The target is ribosome-binding factor A from Phytoplasma, a bacterial protein that helps the small ribosomal subunit mature. The site lies mainly along its C-terminal helix, where a tyrosine and a stripe of aliphatic side chains are bordered by charged residues, and extends onto the neighbouring sheet. All structures and binding effects below are predictions, and experiments might tell a different story.

Target sequence: MNNITNKRRANLIYELLVDIVNDIIKDAQIGYITVTGVDLSNDLSFCNIFYTILNDTPELLSLVSKTLEENKREIRLRLAGKIQHMKKIPNLIFKYDESLTYGKKIDKILDNIIK

Starting minibinder, 94 residues: NLLSDEEIQEIVEERAEKNYPKYIKKLNKVKKFSQFSEDGKKKIMKRIIKRIVKKFKSMSEKVRKLSRKELSKLIDEEFDEVIDLLVEALLAQE

Structure prediction before any mutation:
Amino acid sequence: MNNITNKRRANLIYELLVDIVNDIIKDAQIGYITVTGVDLSNDLSFCNIFYTILNDTPELLSLVSKTLEENKREIRLRLAGKIQHMKKIPNLIFKYDESLTYGKKIDKILDNIIK
Amino acid sequence: NLLSDEEIQEIVEERAEKNYPKYIKKLNKVKKFSQFSEDGKKKIMKRIIKRIVKKFKSMSEKVRKLSRKELSKLIDEEFDEVIDLLVEALLAQE
């Protein structure tokens, strides 16, 4: 029961953050920031926000991570204004989504395991 | 008489869905895997499923003559081995 409600809350936060992040962060080098998923803790104290960028060089990965951290408070404030009826506004934790790269690593290992 | 490619895929996917909590629990022993979103973990699991489907579709006519119960047992054994070896390989890299 709580998991279904928490999943709905995470989906709402996901939808809101797509626009909020890109409205606040306008850096031509970074470009569009794709939000790939949101995981909300059961007690609403924090949420993990997963993201990617198109040009994922080490330099730009460092820049986008730093830029998100520098703007975290403003992003959270804007989110709070759109979810003010929730009892608690979670702390935001930005995590780069490495699932594609990790998946390619998995494929390579599977090629050695599965004949 | 003979299981089709579509039936083989259906059975592999059915077994993976039934045992999904077990496989995710094992994979979560790997710190990097545990940190992915639920969607990210599903995408990774789909890669494993796809490879196992490919293996069983490429097997001889003997596999296609098996009952669904017999094939399900072989598929479960393959998932267990593959997941255990995959976790072992990933932990060695951490």

At the start, binder residues Lys32, Phe33, Phe36, Ile44 and Leu90 surround target Tyr102. The binder's helix 5 covers target Ile106, Ile109, Ile113 and Ile114, while Arg47 and Arg51 on its helix 3 pair with target Asp107 and Asp111. Every mutation is in the binder, and each trial is built on and compared with the parent, meaning the best design so far.

## Trial 1: positions 36, 38 and 86

With p.Phe36Leu/p.Glu38Ile/p.Leu86Asn, computed binding goes down sharply. The variant cannot be placed reliably, so only the old contacts offer clues. Binder Phe36 rests on target Glu98, Ser99 and Tyr102, Glu38 is peripheral, and Leu86 covers target Ile106 and Ile109. A polar amide facing those isoleucines is a plausible problem, though it is not tested alone.

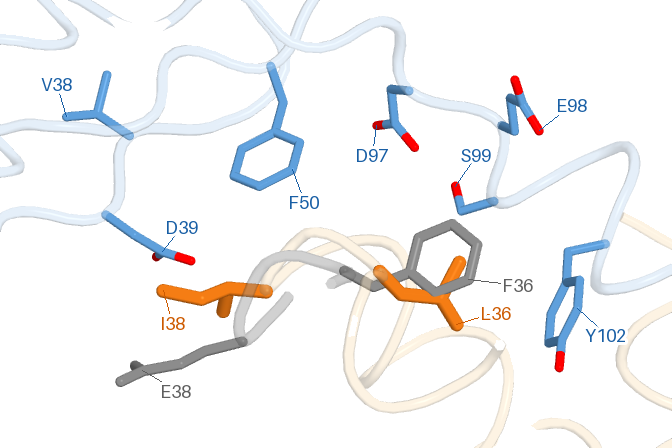
The p.Phe36Leu and p.Glu38Ile mutations overlaid on the parent's pose near target Asp39, Phe50 and Tyr102, with old side chains gray, new ones orange and target residues blue. Here and below, any dashes link polar atoms that lie close in one sampled model; only those that persist from model to model count as bonds in the text.

## Trial 2: positions 36, 38 and 59

The combination p.Phe36His/p.Glu38Thr/p.Met59Ser is expected to enhance affinity, and it becomes the parent. On helix 3, Glu38 only grazes target Lys7 and Asp39, whereas Thr38 hydrogen-bonds to Asp39 through both backbone and side chain. Replacing an acid beside another acid with a hydroxyl probably helps, although the credit cannot be divided. In the binder's loops, His36 keeps target Ser99 and Tyr102 but lets go of Glu98, and position 59 makes no lasting contact either way.

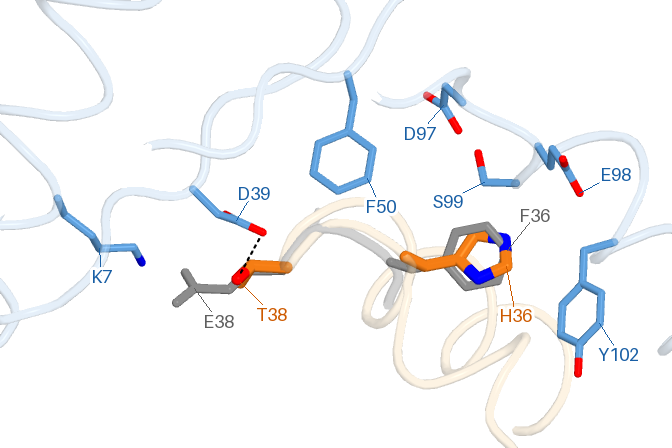
The p.Phe36His and p.Glu38Thr mutations beside target Asp39, Ser99 and Tyr102.

## Trial 3: position 47

Computed binding is essentially unchanged by p.Arg47His, so the parent stays. Like arginine, this helix 3 histidine lies against target Gly103 and Asp107 and hydrogen-bonds to the Gly103 backbone. The salt bridge to Asp107 becomes a hydrogen bond, with some packing shifts elsewhere, suggesting that a full positive charge is dispensable here.

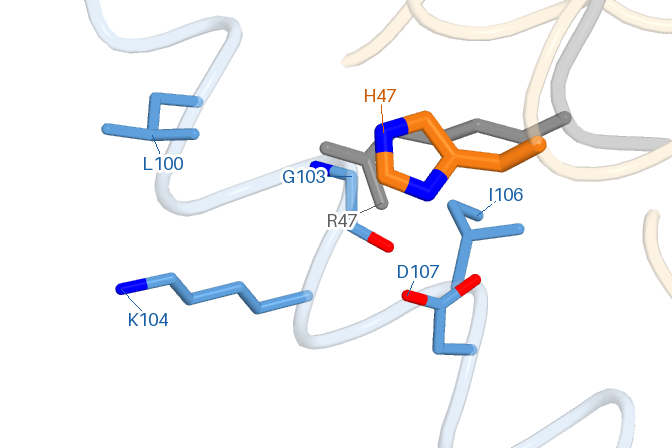
The p.Arg47His mutation next to target Gly103 and Asp107.

## Trial 4: positions 33, 47 and 51

Together, p.Phe33Ile/p.Arg47Ser/p.Arg51Ile are expected to reduce affinity greatly, and no dependable complex emerges. In the parent, Phe33 on helix 2 touches target Tyr102 and both arginines form salt bridges. Arg51 also lies across target Leu110 and Ile114 and bonds to the latter's backbone. The smaller replacements probably give up too much reach and polar bonding at once.

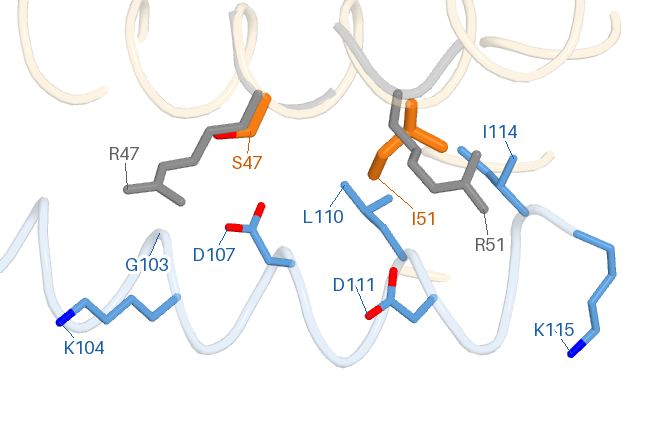
The p.Arg51Ile and p.Arg47Ser mutations laid onto the parent's pose, with target Asp107, Asp111 and Ile114.

## Trial 5: position 86

On its own, p.Leu86Gln sends computed binding far down. The parent's leucine sits on target Ile106 and Ile109, and the variant has no trustworthy binding pose. Burying an amide costs it its water partners, which isoleucines cannot replace. That likely explains this result and could also apply to Asn86 in trial 1.

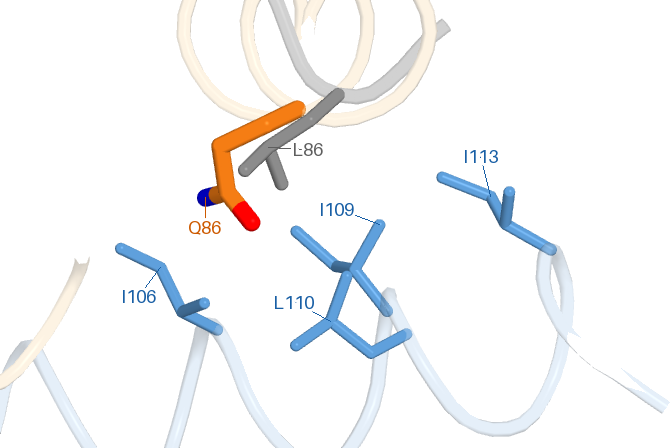
The p.Leu86Gln mutation superposed on the parent's pose among target Ile106, Ile109, Leu110 and Ile113.

## Trial 6: position 36

The mutation p.His36Ser is expected to reduce affinity. Histidine fits against target Ser99 and Tyr102, while serine only brushes target Phe50 and Tyr102. Binder Ile48 picks up target Leu110, but this apparently does not make up for the bulk missing from the loop.

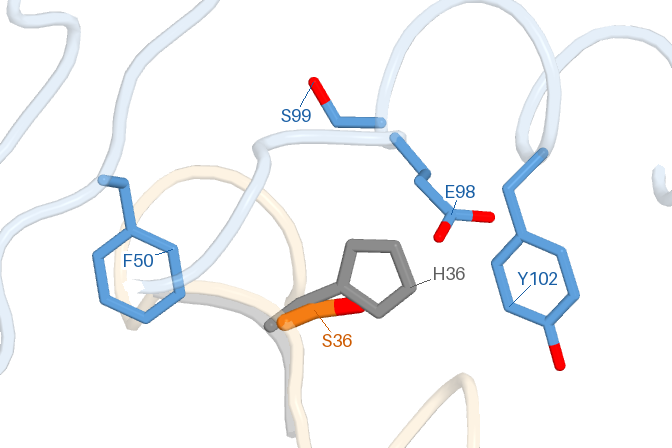
The p.His36Ser mutation near target Phe50, Ser99 and Tyr102.

## Trial 7: position 90

Computed binding goes down with p.Leu90Ile. On helix 5, leucine nestles against target Tyr102, Ile106 and Ile109. Isoleucine scarcely reaches them, and neighbouring binder Ala89 loses its contact with Ile109. Since the two side chains are hydrophobic isomers, the likely issue is shape: isoleucine branches closer to the backbone.

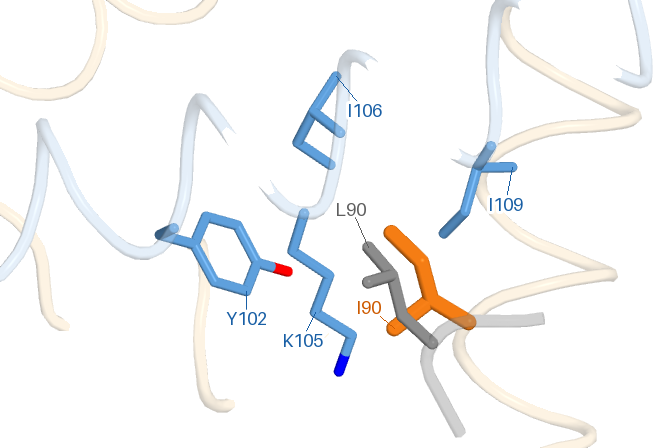
The p.Leu90Ile mutation facing target Tyr102, Ile106 and Ile109.

## Trial 8: positions 36, 42 and 47

Expected affinity holds steady under p.His36Met/p.Lys42Leu/p.Arg47Met, which is not carried forward. Met36 preserves the histidine's packing, and Leu42 removes a positive charge near target Lys7. Met47 gives up the arginine's polar bonds but lies along target Gly103, Asp107 and Leu110. Binder Arg51 now forms a salt bridge with Asp107, possibly compensating, while losing its bond to the target Ile114 backbone.

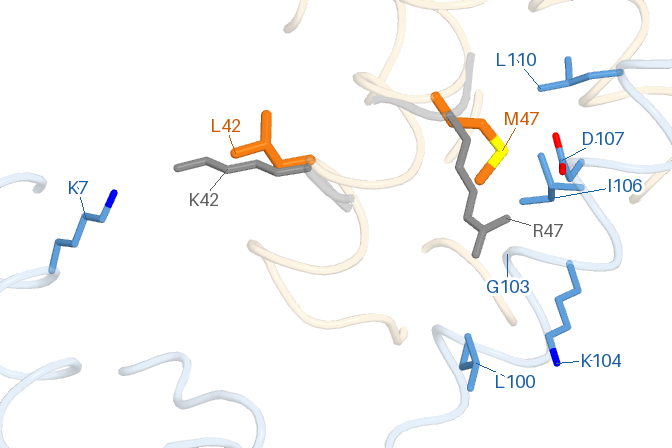
The p.Arg47Met and p.Lys42Leu mutations with target Lys7, Gly103, Asp107 and Leu110.

## Trial 9: positions 36, 40 and 79

For p.His36Phe/p.Gly40Ser/p.Phe79Leu, computed binding goes down. Phe36 regains target Glu98 and Ser40 adds a hydrogen bond to target Ser99, although binder Arg47 loses its packing against target Asp107. Position 79 on helix 5 stays out of the interface, so any effect there may act through the binder's fold. The contacts do not clearly explain the drop.

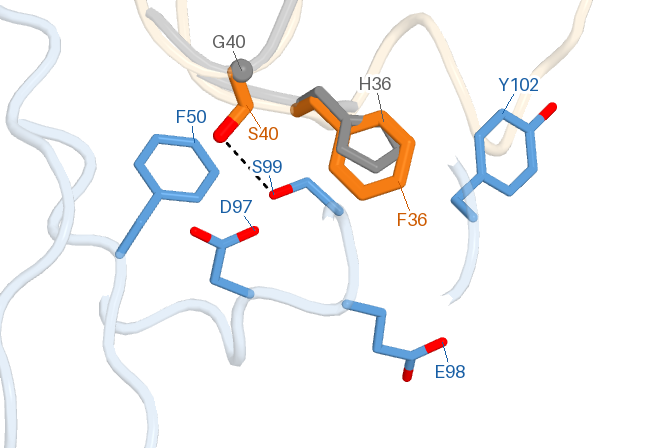
The p.His36Phe and p.Gly40Ser mutations around target Glu98, Ser99 and Tyr102.

## Trial 10: positions 36, 37 and 52

The set p.His36Thr/p.Ser37Val/p.Ile52Gly is expected to reduce affinity severely. Thr36 only skims target Ser99 and Tyr102, while Val37 stays on target Phe50. Gly52 loses a marginal contact with target Ile114, and binder Arg51 no longer bonds to that residue's backbone, though contacts appear elsewhere. Thinner loop packing and a glycine loosening helix 3 could both contribute.

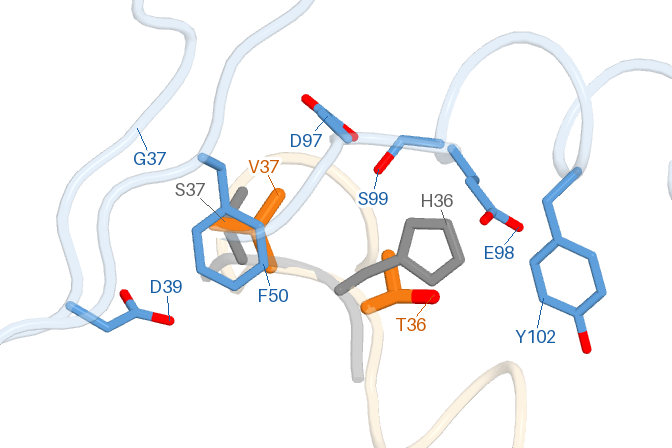
The p.His36Thr and p.Ser37Val mutations beside target Phe50, Ser99 and Tyr102.

## Trial 11: position 90

With p.Leu90Trp, computed binding goes down steeply, and the binder's placement becomes uncertain. The space that leucine fills between target Tyr102, Ile106 and Ile109 is probably too tight for an indole. Taken with trial 7, this suggests that hydrophobicity alone is not enough here.

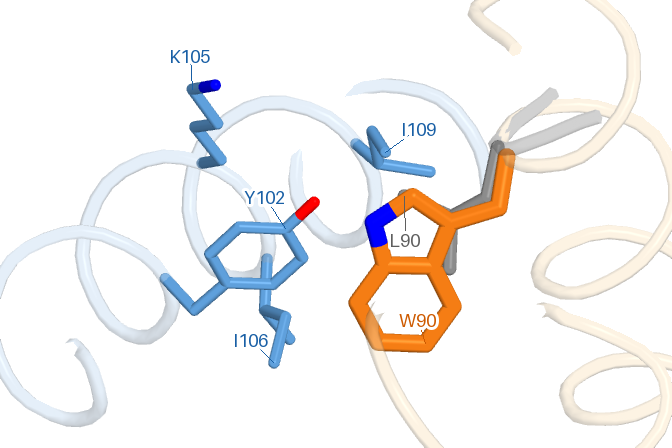
The p.Leu90Trp mutation with target Tyr102, Lys105, Ile106 and Ile109.

## Trial 12: position 37

Introducing p.Ser37Asn is expected to reduce affinity. Both loop residues lean on target Phe50, and binder Ile48 even gains contact with target Leu110, so the contacts leave the result unexplained.

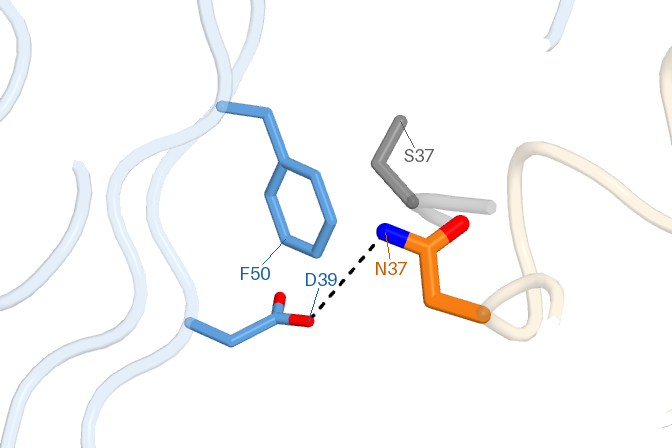
The p.Ser37Asn mutation near target Asp39 and Phe50.

## Trial 13: positions 36, 38 and 42

Computed binding goes down after p.His36Phe/p.Thr38Glu/p.Lys42Glu. Phe36 recovers its original packing, and Glu42 removes the like-charge pairing with target Lys7 without forming a stable contact. Glu38, however, trades the threonine's hydrogen bonds for a negative charge close to target Asp39. That is the likeliest cost and agrees with trial 2, but position 36 changes in both trials too.

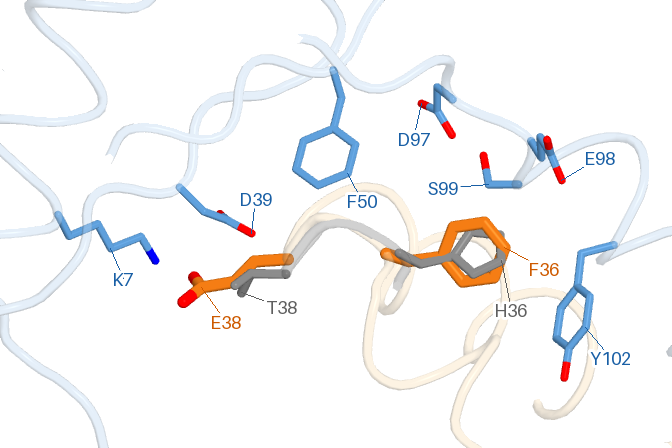
The p.His36Phe and p.Thr38Glu mutations with target Lys7, Asp39 and Tyr102.

## Trial 14: positions 48, 78 and 85

Combining p.Ile48Phe/p.Glu78Met/p.Leu85Phe is expected to reduce affinity by a large margin, with no credible pose to inspect. In the parent, Ile48 and Glu78 lightly touch target Leu110 and Ile114 respectively, and Leu85 rests on target Ile113. The new rings may crowd the interface or the binder's own helices, but no single mutation can be blamed.

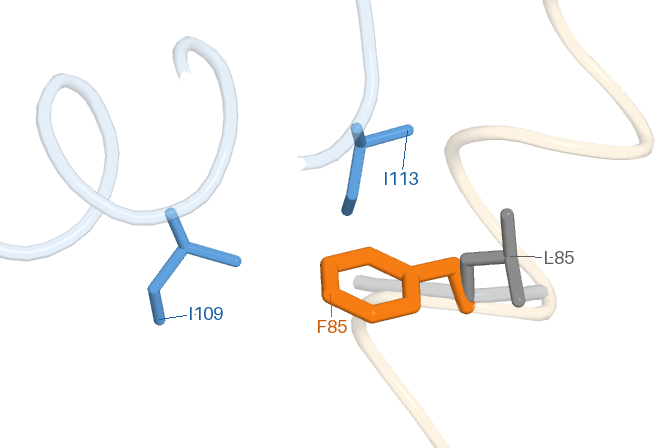
The p.Leu85Phe mutation overlaid on the parent's pose by target Ile109 and Ile113.

## Trial 15: position 44

The mutation p.Ile44Asp brings computed binding down. This helix 3 residue switches from target Tyr102 to Ile106, and binder Arg47 and Arg51 lose their hydrogen bonds to the target backbone, although Arg51 gains a salt bridge with target Asp107. A carboxylate is probably costly in such nonpolar surroundings.

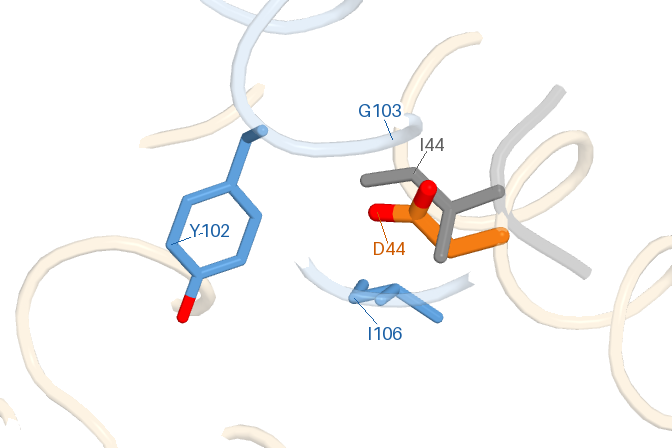
The p.Ile44Asp mutation among target Tyr102, Gly103 and Ile106.

## Trial 16: positions 38, 47 and 86

Making p.Thr38Asn/p.Arg47Gly/p.Leu86Ile is expected to reduce affinity. Asn38 keeps the hydrogen bonds to target Asp39, and Ile86 holds target Ile106 while exchanging Ile109 for Leu110. Gly47 retains none of the arginine's contacts, and binder Arg51 comes away from target Ile114. The glycine, which can also destabilize a helix, is the leading suspect, though it is not isolated.

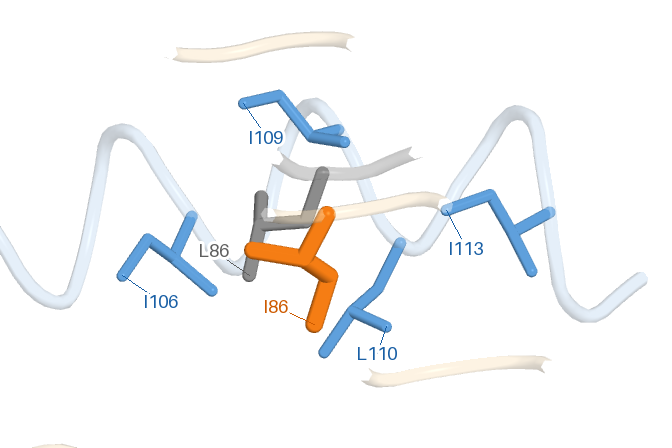
The p.Leu86Ile mutation facing target Ile106, Ile109 and Leu110.

## Trial 17: position 40

With p.Gly40Ala, computed binding goes up, and this variant becomes the parent. Alanine, like glycine, makes only glancing contact with target Ser99, so the contacts do not account for the gain. Its stronger helical preference may steady the start of helix 3. Serine, tried alongside other mutations in trial 9, is a poorer helix former than alanine.

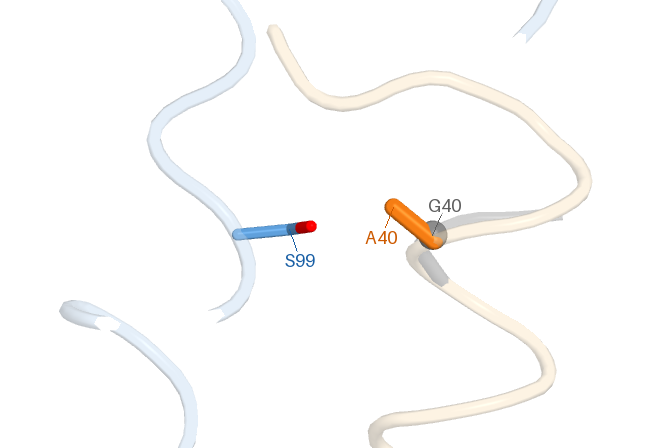
The p.Gly40Ala mutation beside target Ser99.

## Trial 18: positions 39, 82 and 86

Computed binding stays about level with p.Asp39Glu/p.Val82Lys/p.Leu86Ile, and the parent is kept. Binder position 39 loses a faint contact with target Thr36 and Gly37. Lys82 still covers target Ile113 and Ile114, presumably with its aliphatic stem. Position 86 shifts from target Ile106 and Ile109 to Leu110 and Ile113, staying on the hydrophobic stripe, while binder Arg51 loses its salt bridge to target Asp111.

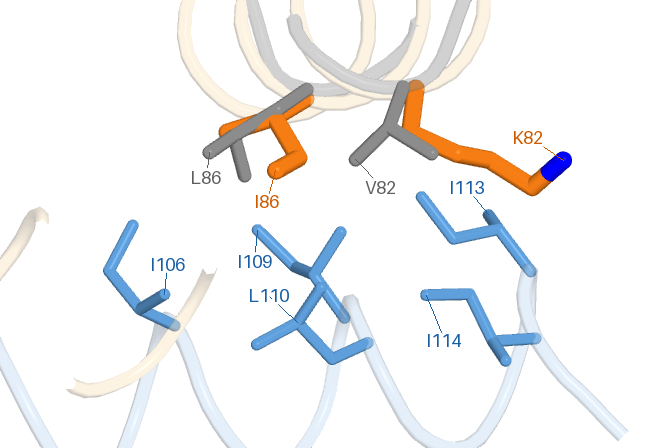
The p.Leu86Ile and p.Val82Lys mutations along target Leu110, Ile113 and Ile114.

## The final design and what the target wants

The best design is the trial 17 variant, which carries p.Phe36His/p.Glu38Thr/p.Gly40Ala/p.Met59Ser. Together these are expected to enhance affinity greatly over the start, and the interface is predicted with confidence.

Final sequence: NLLSDEEIQEIVEERAEKNYPKYIKKLNKVKKFSQHSTDAKKKIMKRIIKRIVKKFKSSSEKVRKLSRKELSKLIDEEFDEVIDLLVEALLAQE

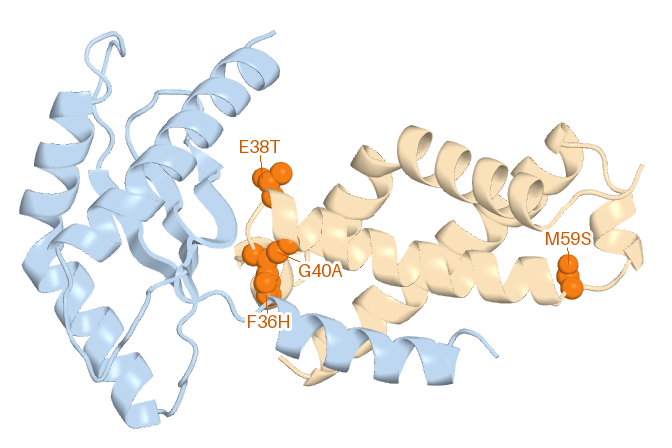
The whole final complex, with the target pale blue, the binder pale orange and side chains that differ from the start as orange spheres.

The predictions favor a closely fitted nonpolar surface over target Tyr102 and the stripe from Ile106 to Ile114, supplied by binder Phe33, Ile44, Ile48, Val82, Leu85, Leu86, Ala89 and Leu90. Single mutations give the clearest guidance: position 90 prefers leucine to isoleucine or tryptophan, and positions 44 and 86 prefer aliphatic side chains to the polar ones tried.

Toward the target's sheet, the predictions favor serine at binder position 37, alanine at 40, and a side chain at 36 large enough to reach target Ser99 and Tyr102, such as histidine. A neutral hydrogen-bonding residue at 38 appears to suit target Asp39, although that evidence comes only from combined mutations.

Around the rim, binder Lys32, Arg47 and Arg51 pair with target Glu98, Asp107 and Asp111, and binder Gln93 hydrogen-bonds to target Lys105. At position 47, reaching the target helix seems to matter more than charge. The predictions argue against polar groups at the centre of the hydrophobic stripe and, more tentatively, against extra aromatic bulk there, an acid facing target Asp39, and glycine within the binder's helix 3.